The target is a CENP-V/GFA domain-containing protein from Marinilactibacillus.

Target sequence: MENLQGQCLCGRTIITVSQITRDVTVCHCSMCRKQAAGPMFYTDRVPDNQIHFNQKETVGVYPSSKEIERGFCNQCGTFLFFRNTKQQMTSMNPELFDEQISALNFEKEIYYDDKPNYYVFANETVKRP

The site consists mostly of loops, with a little strand, and is rich in charged and polar side chains. Facing it is a 63-residue minibinder made of two helices joined by a loop.

Starting binder sequence: NSSSREARAREIEREIDATFQMLDRLDAQIQAQGGQPTEAQAARRRAILRRLIELQALLRELQ

Structure prediction before any mutation:
Amino acid sequence: MENLQGQCLCGRTIITVSQITRDVTVCHCSMCRKQAAGPMFYTDRVPDNQIHFNQKETVGVYPSSKEIERGFCNQCGTFLFFRNTKQQMTSMNPELFDEQISALNFEKEIYYDDKPNYYVFANETVKRP
Amino acid sequence: NSSSREARAREIEREIDATFQMLDRLDAQIQAQGGQPTEAQAARRRAILRRLIELQALLRELQ
């Protein structure tokens, strides 16, 4: 998928991505669950230089570890991205890209041993501990 | 018998581990080239994921 545009809930943060796959992964780790109020879905990583924001004033950043930053819209709270600063690679909230959601492919779950028991997905997935 | 089932399960676990290593190596190659898979790499990645799904299902049946 090429030249995809997405936006946060309030519309003030607009993200453009040059090229991204249709694959999504879900993470069950406790940090992701705390942030998302459920397991966190994210896109495949793309190089930071393929991502453009219309403005950075509405982008909040939380450095959750030495190498990891979590981006959100500071106006409405929408989760935007999960960035590895050492590798300069970014995964994004797939729901930012409204018209392309039906084409997404969910086949992988990670941190599966951290998954609480109160939910399960019907999808056939690889379950990585 | 239970010892045969246990031997089969250990064999599948080893195959799962080896197949995850294949996935990790492919993903590292994709990352090193700039993060965009070629068409051939994307097809290979899908095949690896489907094999892992099959192997994990087989392991569940033995346990």

All structures and binding effects described here come from computation, and none is an experimental result. Each mutant is made from, and compared with, the best design so far, called the working design.

## Leu49Met and Ile53Leu

On the binder's second helix, Leu49 rests against target Val126, and Ile53 against target Glu124, Thr125 and Val126. What comes of the conservative pair Leu49Met and Ile53Leu?

Predicted affinity is about the same, and neither mutation is kept. Met49 additionally reaches target Glu107 and Lys108, while Leu53 keeps the same partners. This patch seems to tolerate some reshaping of its hydrophobic side chains.

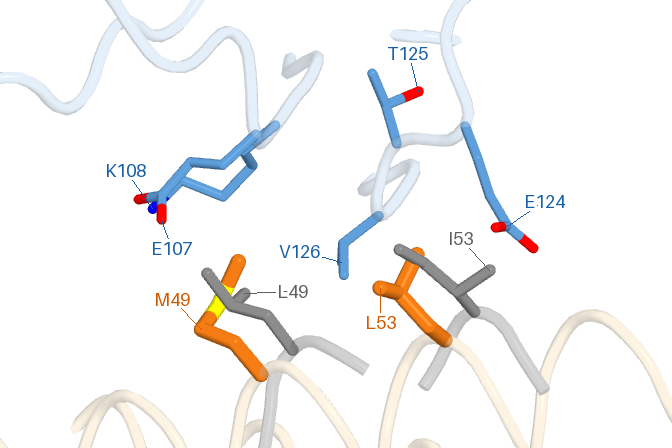
Leu49Met and Ile53Leu, with old side chains in gray, new ones in orange, and target Glu107, Lys108, Glu124, Thr125 and Val126 in blue. In every panel, a dashed line is a polar contact in that particular model; the description keeps to bonds found in a majority of the models.

## Phe20Leu and Leu23Gln

On the first helix, binder Phe20 lies against target Val126 and Arg128, while Leu23 only grazes that arginine. How do Phe20Leu and Leu23Gln fare together?

The calculation strongly disfavors them and cannot place the binder reliably. Losing hydrophobic surface may be the cause, but the two effects cannot be separated.

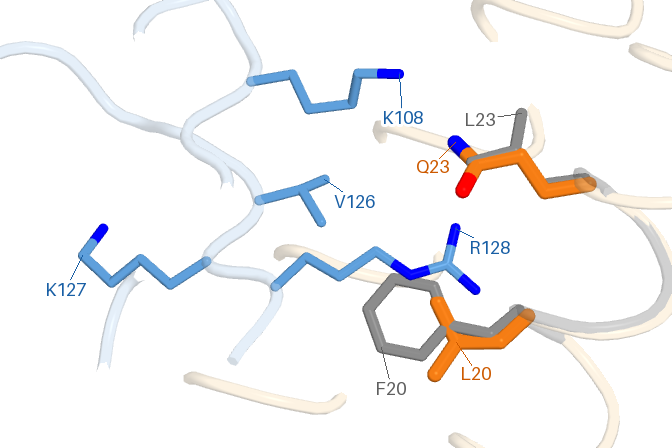
Phe20Leu and Leu23Gln, overlaid on the earlier pose, near target Val126 and Arg128.

## Gln31Met

Binder Gln31 hydrogen-bonds to target Arg45 and touches target Gln87. What happens when Gln31Met removes its amide?

Predicted binding hardly changes, so the starting design stays. Met31 contacts target Arg45 and Met89, and binder Arg50 gains a salt bridge to target Glu107. These gains may offset the lost hydrogen bond.

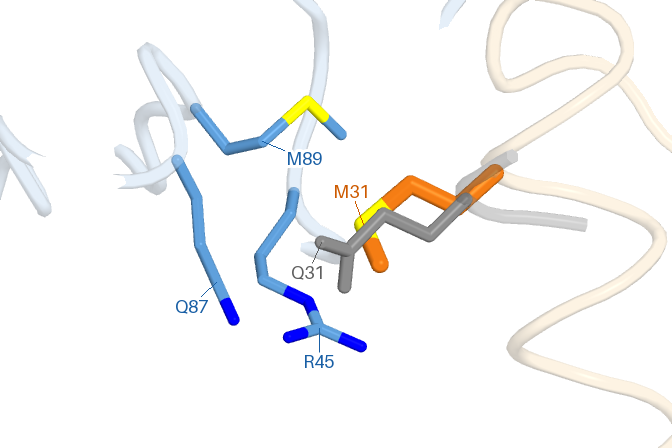
Gln31Met with target Arg45, Gln87 and Met89.

## Phe20Tyr

Phe20Tyr adds a hydroxyl to the binder ring that meets target Val126 and Arg128. How does the prediction respond?

Predicted affinity decreases sharply. Tyr20 touches the same residues, so the contacts do not explain the drop. One possibility is that the hydroxyl is costly to bury.

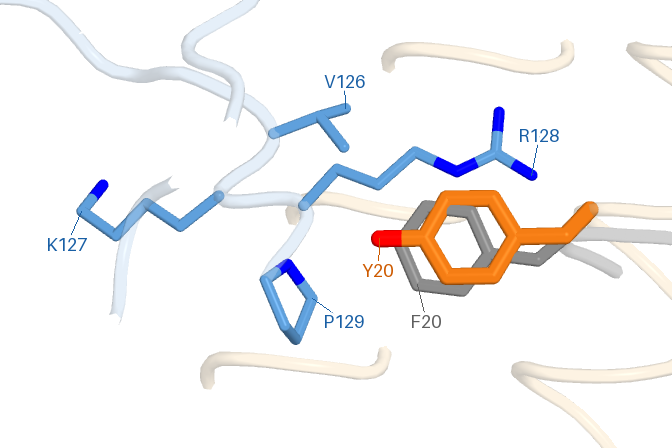
Phe20Tyr beside target Val126, Lys127, Arg128 and Pro129.

## Asp27Glu and Gln31Ile

On the first helix, binder Asp27 has no lasting partner, while Gln31 meets target Arg45 and Gln87. What follows from Asp27Glu with Gln31Ile?

Predicted binding is stronger, and this becomes the working design. Glu27 forms salt bridges with target Arg45 and Lys108, and Ile31 sits against target Arg45, Gln87 and Met89. The binder's own Arg45 pairs with target Asp44 and no longer lies near the like-charged target Lys108. A longer acid and a nonpolar neighbor plausibly suit this patch, though neither can be credited alone.

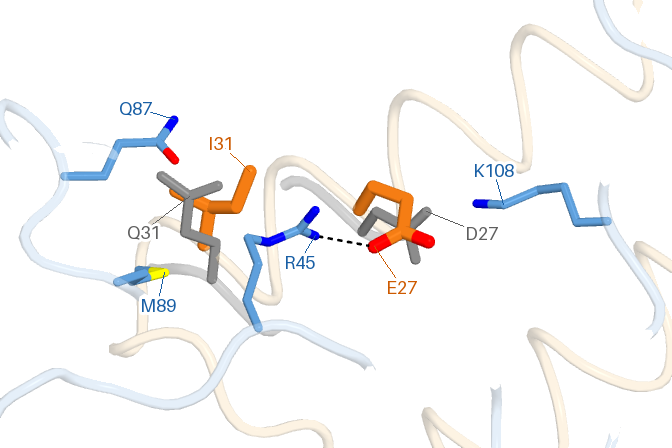
Asp27Glu and Gln31Ile among target Arg45, Gln87, Met89 and Lys108.

## Gln36Met

In the binder's loop, Gln36 hydrogen-bonds to target Gln50 and the backbone of target Gln19, and now touches target Pro47. What does Gln36Met do?

Predicted affinity increases, and Met36 joins Glu27 and Ile31 in the working design. It gives up the hydrogen bonds and lies against target Gln19 and Pro47. Nonpolar packing may be worth more here than polar bonds that compete with water.

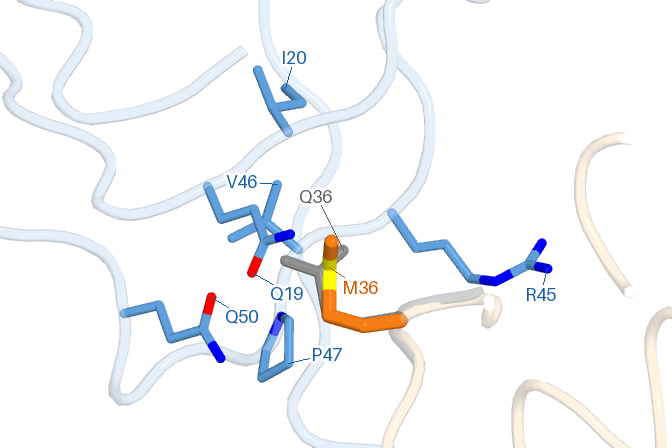
Gln36Met near target Gln19, Pro47 and Gln50.

## Asp24Thr and Glu27Gln

Binder Asp24 and Glu27 form salt bridges with target Arg128 and Arg45, respectively. What if Asp24Thr and Glu27Gln make both neutral?

Predicted binding is much weaker, with no dependable model of the complex. The lost charge pairing is a likely cause, although each mutation's share is unknown.

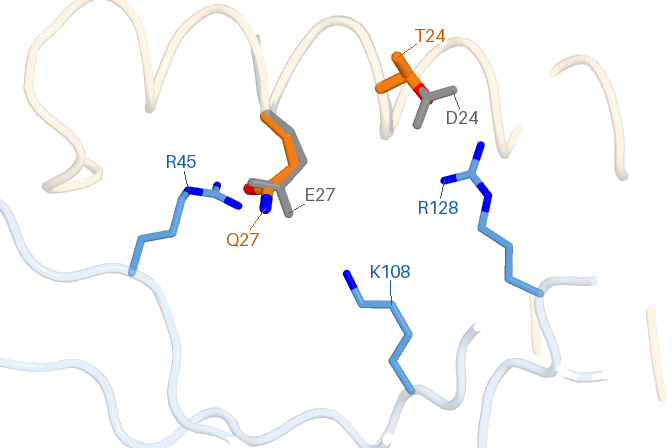
Asp24Thr and Glu27Gln, placed on the earlier pose, with target Arg45, Lys108 and Arg128.

## Glu27Trp

Glu27Trp puts a large ring in place of the binder acid paired with target Arg45. How does that exchange turn out?

The calculation disfavors it. Trp27 leans on target Asp44 and Arg45 without a salt bridge, and binder Ile31 loses touch with target Arg45 and Gln87. The ring probably sacrifices charge pairing and also disturbs its neighbor.

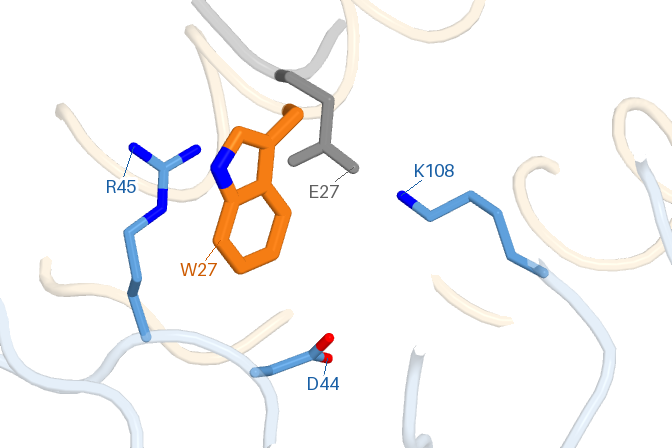
Glu27Trp beside target Asp44, Arg45 and Lys108.

## Phe20Ile

What happens when Phe20Ile replaces the binder's ring against target Val126 and Arg128 with a branched aliphatic side chain?

Predicted affinity decreases. Ile20 loses target Val126 and only brushes Arg128, suggesting that this position needs phenylalanine's reach and shape as well as its hydrophobicity.

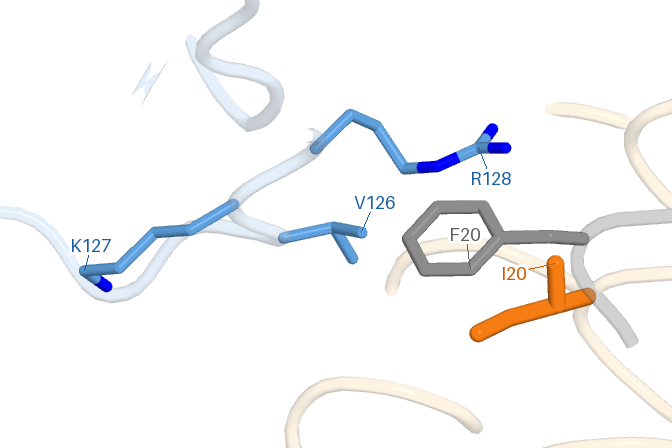
Phe20Ile with target Val126, Lys127 and Arg128.

## Glu27Asp and Met36Gln

Binder Glu27 pairs with target Arg45, and Met36 contacts target Gln19 and Pro47. Where do Glu27Asp and Met36Gln, both returns to starting residues, leave the design?

Predicted binding is weaker. Asp27 scarcely reaches target Arg45, and Gln36 keeps only target Gln19. Ile31 alone apparently cannot match the working design, perhaps because both charge pairing and loop packing are reduced.

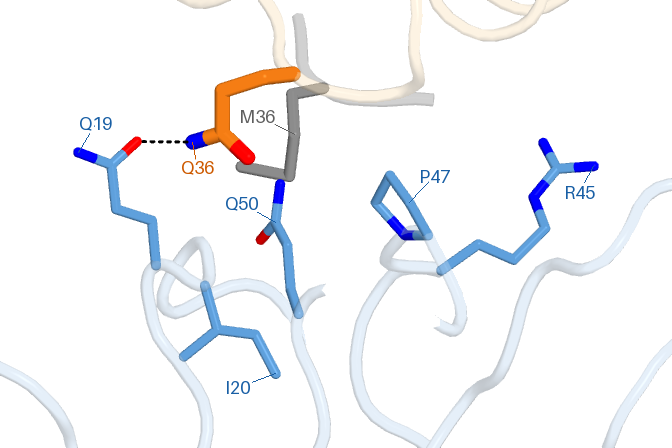
Met36Gln near target Gln19, Pro47 and Gln50.

## Asp24Gln

Binder Asp24 pairs with target Arg128. What is the effect of Asp24Gln, which offers a longer, neutral amide?

The mutant is heavily disfavored by the calculation, and its placement is uncertain. Because nothing else is mutated, this points to the salt bridge as an anchor.

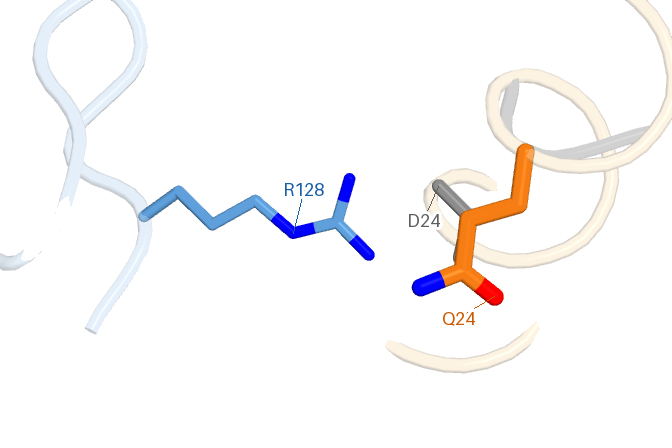
Asp24Gln, superimposed on the earlier pose, with target Arg128.

## Asp24Met and Leu52Val

Asp24Met makes the binder's partner for target Arg128 nonpolar, while Leu52Val shortens a side chain resting on target Val126. How does the combination do?

Predicted affinity decreases greatly, and no reliable arrangement emerges. Losing the acid could be enough, judging from Asp24Gln, so the effect of Val52 remains unknown.

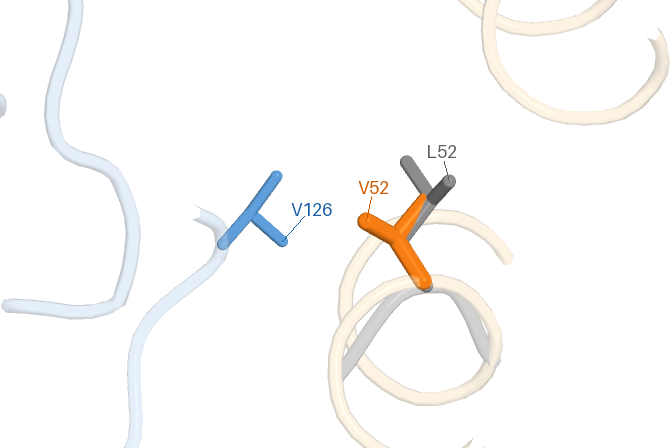
Leu52Val, overlaid on the earlier pose, beside target Val126.

## Asp24Glu

What if the binder's acid facing target Arg128 keeps its charge but grows by one carbon, as in Asp24Glu?

Predicted binding is weaker, though the loss is smaller than with glutamine. Glu24 retains the salt bridge and also lies along the arginine, so the contacts offer no clear explanation. The shorter aspartate may hold the pair with less strain or flexibility.

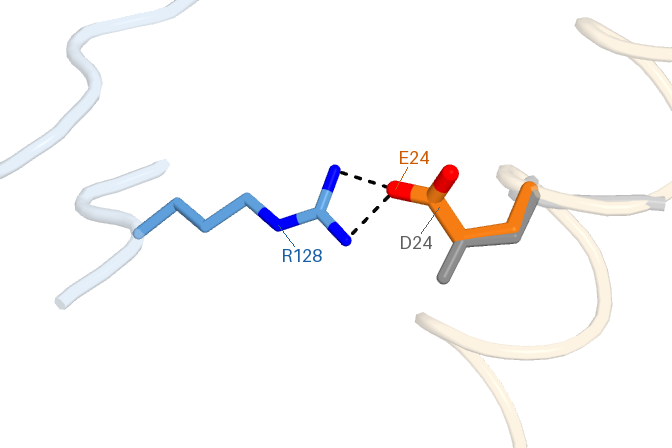
Asp24Glu facing target Arg128.

## Met36Phe

Binder Met36 sits against target Gln19 and Pro47. How does the loop take an aromatic ring with Met36Phe?

The calculation has no clear preference, and Met36 stays. Phe36 contacts target Gln19, Ile20 and Thr21, apparently trading one packing arrangement for a comparable one.

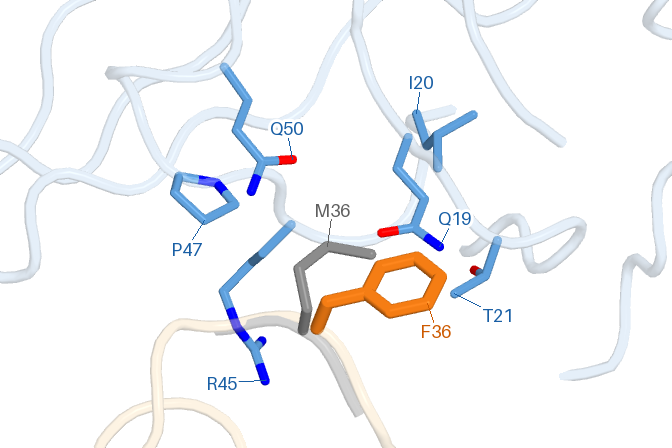
Met36Phe among target Gln19, Ile20, Thr21 and Pro47.

## Met36Lys

Met36Lys puts a charged tip on the flexible binder side chain next to target Gln19 and Pro47. What results?

Predicted affinity decreases. Lys36 touches and hydrogen-bonds to target Gln19 but loses Pro47. Together with the glutamine and phenylalanine results, this suggests a preference for nonpolar side chains here.

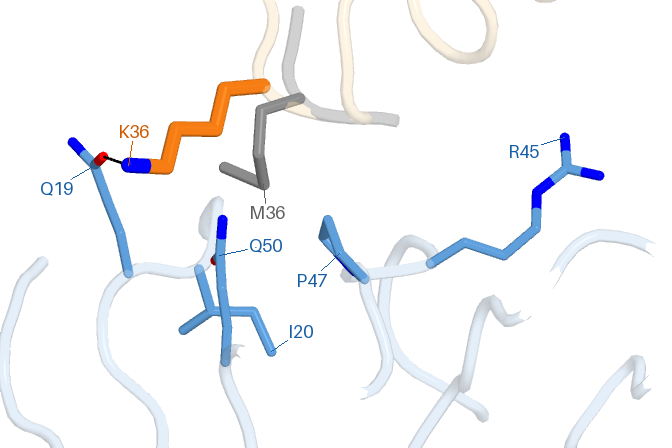
Met36Lys near target Gln19, Arg45 and Pro47.

## Pro37Asn and Leu49Glu

Binder Pro37 touches target Thr21, and Leu49 touches target Val126. What comes of making both polar with Pro37Asn and Leu49Glu?

The pair is disfavored by the calculation. Glu49 keeps target Val126 and adds a salt bridge to target Lys108, while Asn37 has no stable contact. Losing proline may loosen the loop, or the acid may be costly to bury.

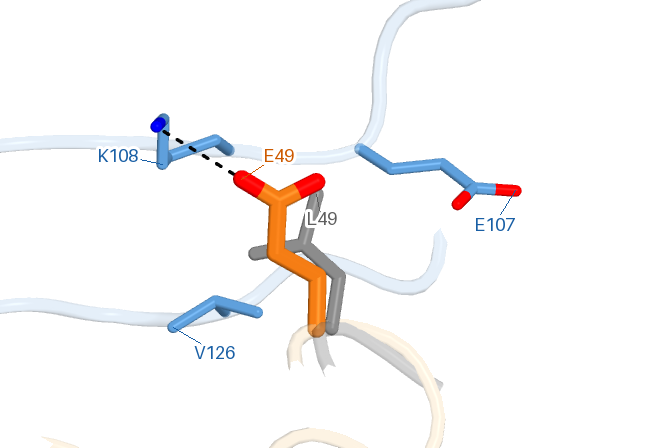
Leu49Glu with target Glu107, Lys108 and Val126.

## Glu15Leu

Binder Glu15, on the first helix, has no regular contact with the target. What does Glu15Leu bring?

Predicted binding is essentially unchanged, and the mutation is not kept. Leu15 finds no partner either, presumably because it lies outside the interface.

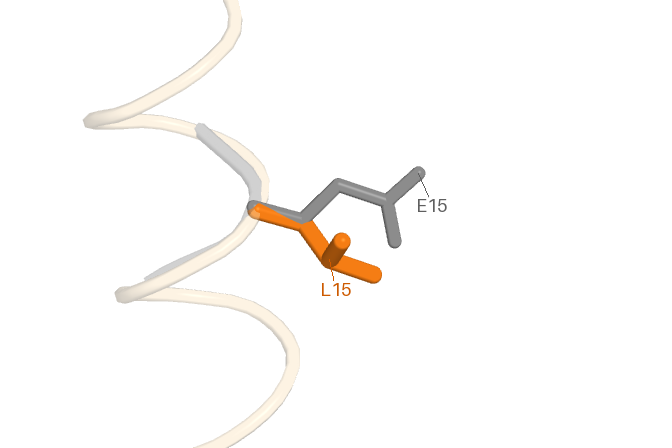
Glu15Leu, with no target residue near enough to draw.

## Leu52Arg

Binder Leu52 rests on target Val126. How does Leu52Arg, with its long, positive side chain, compare?

Predicted binding is far weaker, and the binder cannot be positioned with confidence. A bulky charged group probably fits poorly against valine, especially with target Lys127 and Arg128 next along the chain.

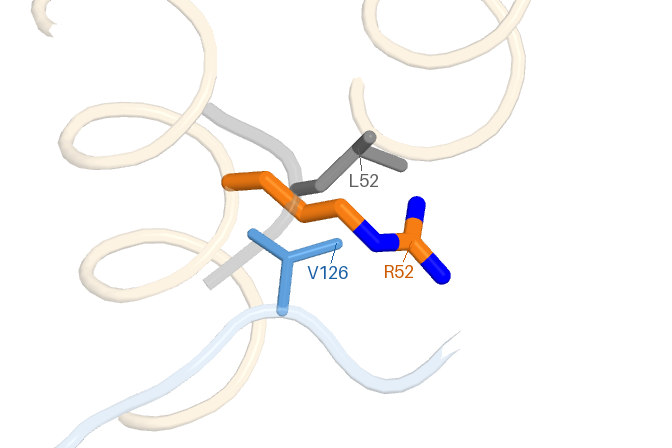
Leu52Arg, placed on the earlier pose, beside target Val126.

## What this target wants

The best design overall carries Asp27Glu, Gln31Ile and Gln36Met, and its predicted binding is much stronger than that of the starting design.

Final binder sequence: NSSSREARAREIEREIDATFQMLDRLEAQIIAQGGMPTEAQAARRRAILRRLIELQALLRELQ

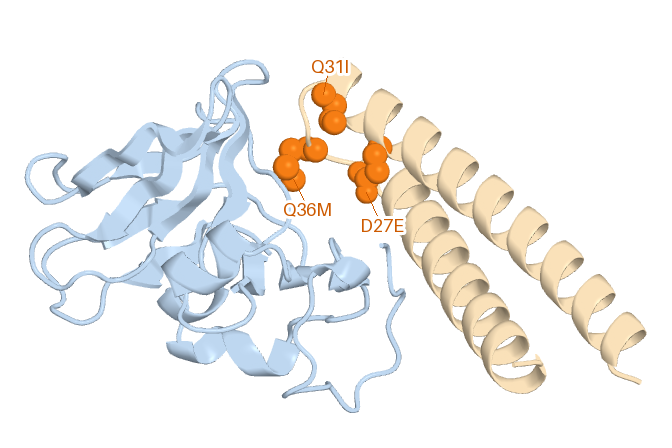
The final complex, with the target in pale blue, the binder in pale orange and the mutated side chains as orange spheres.

On the binder's first helix, the predictions favor Phe20 against target Val126 and Arg128, and the short acid Asp24 paired with that same arginine. Farther along, they favor the longer acid Glu27 reaching target Arg45, in combination with Ile31 against target Arg45, Gln87 and Met89.

In the loop, they favor a nonpolar residue at position 36, with methionine and phenylalanine about equal. Pro37 touches target Thr21, though its contribution is not isolated. On the second helix, Leu49, Leu52 and Ile53 gather around target Val126, and positions 49 and 53 accept a conservative hydrophobic pair. Binder Arg45 adds modelled salt bridges to target Asp23 and Asp44, as binder Arg50 does to target Glu107.

The predictions argue against replacing Phe20, even with tyrosine, and against neutralizing or lengthening Asp24. They also disfavor tryptophan at binder position 27 and a positive side chain at 36 or 52.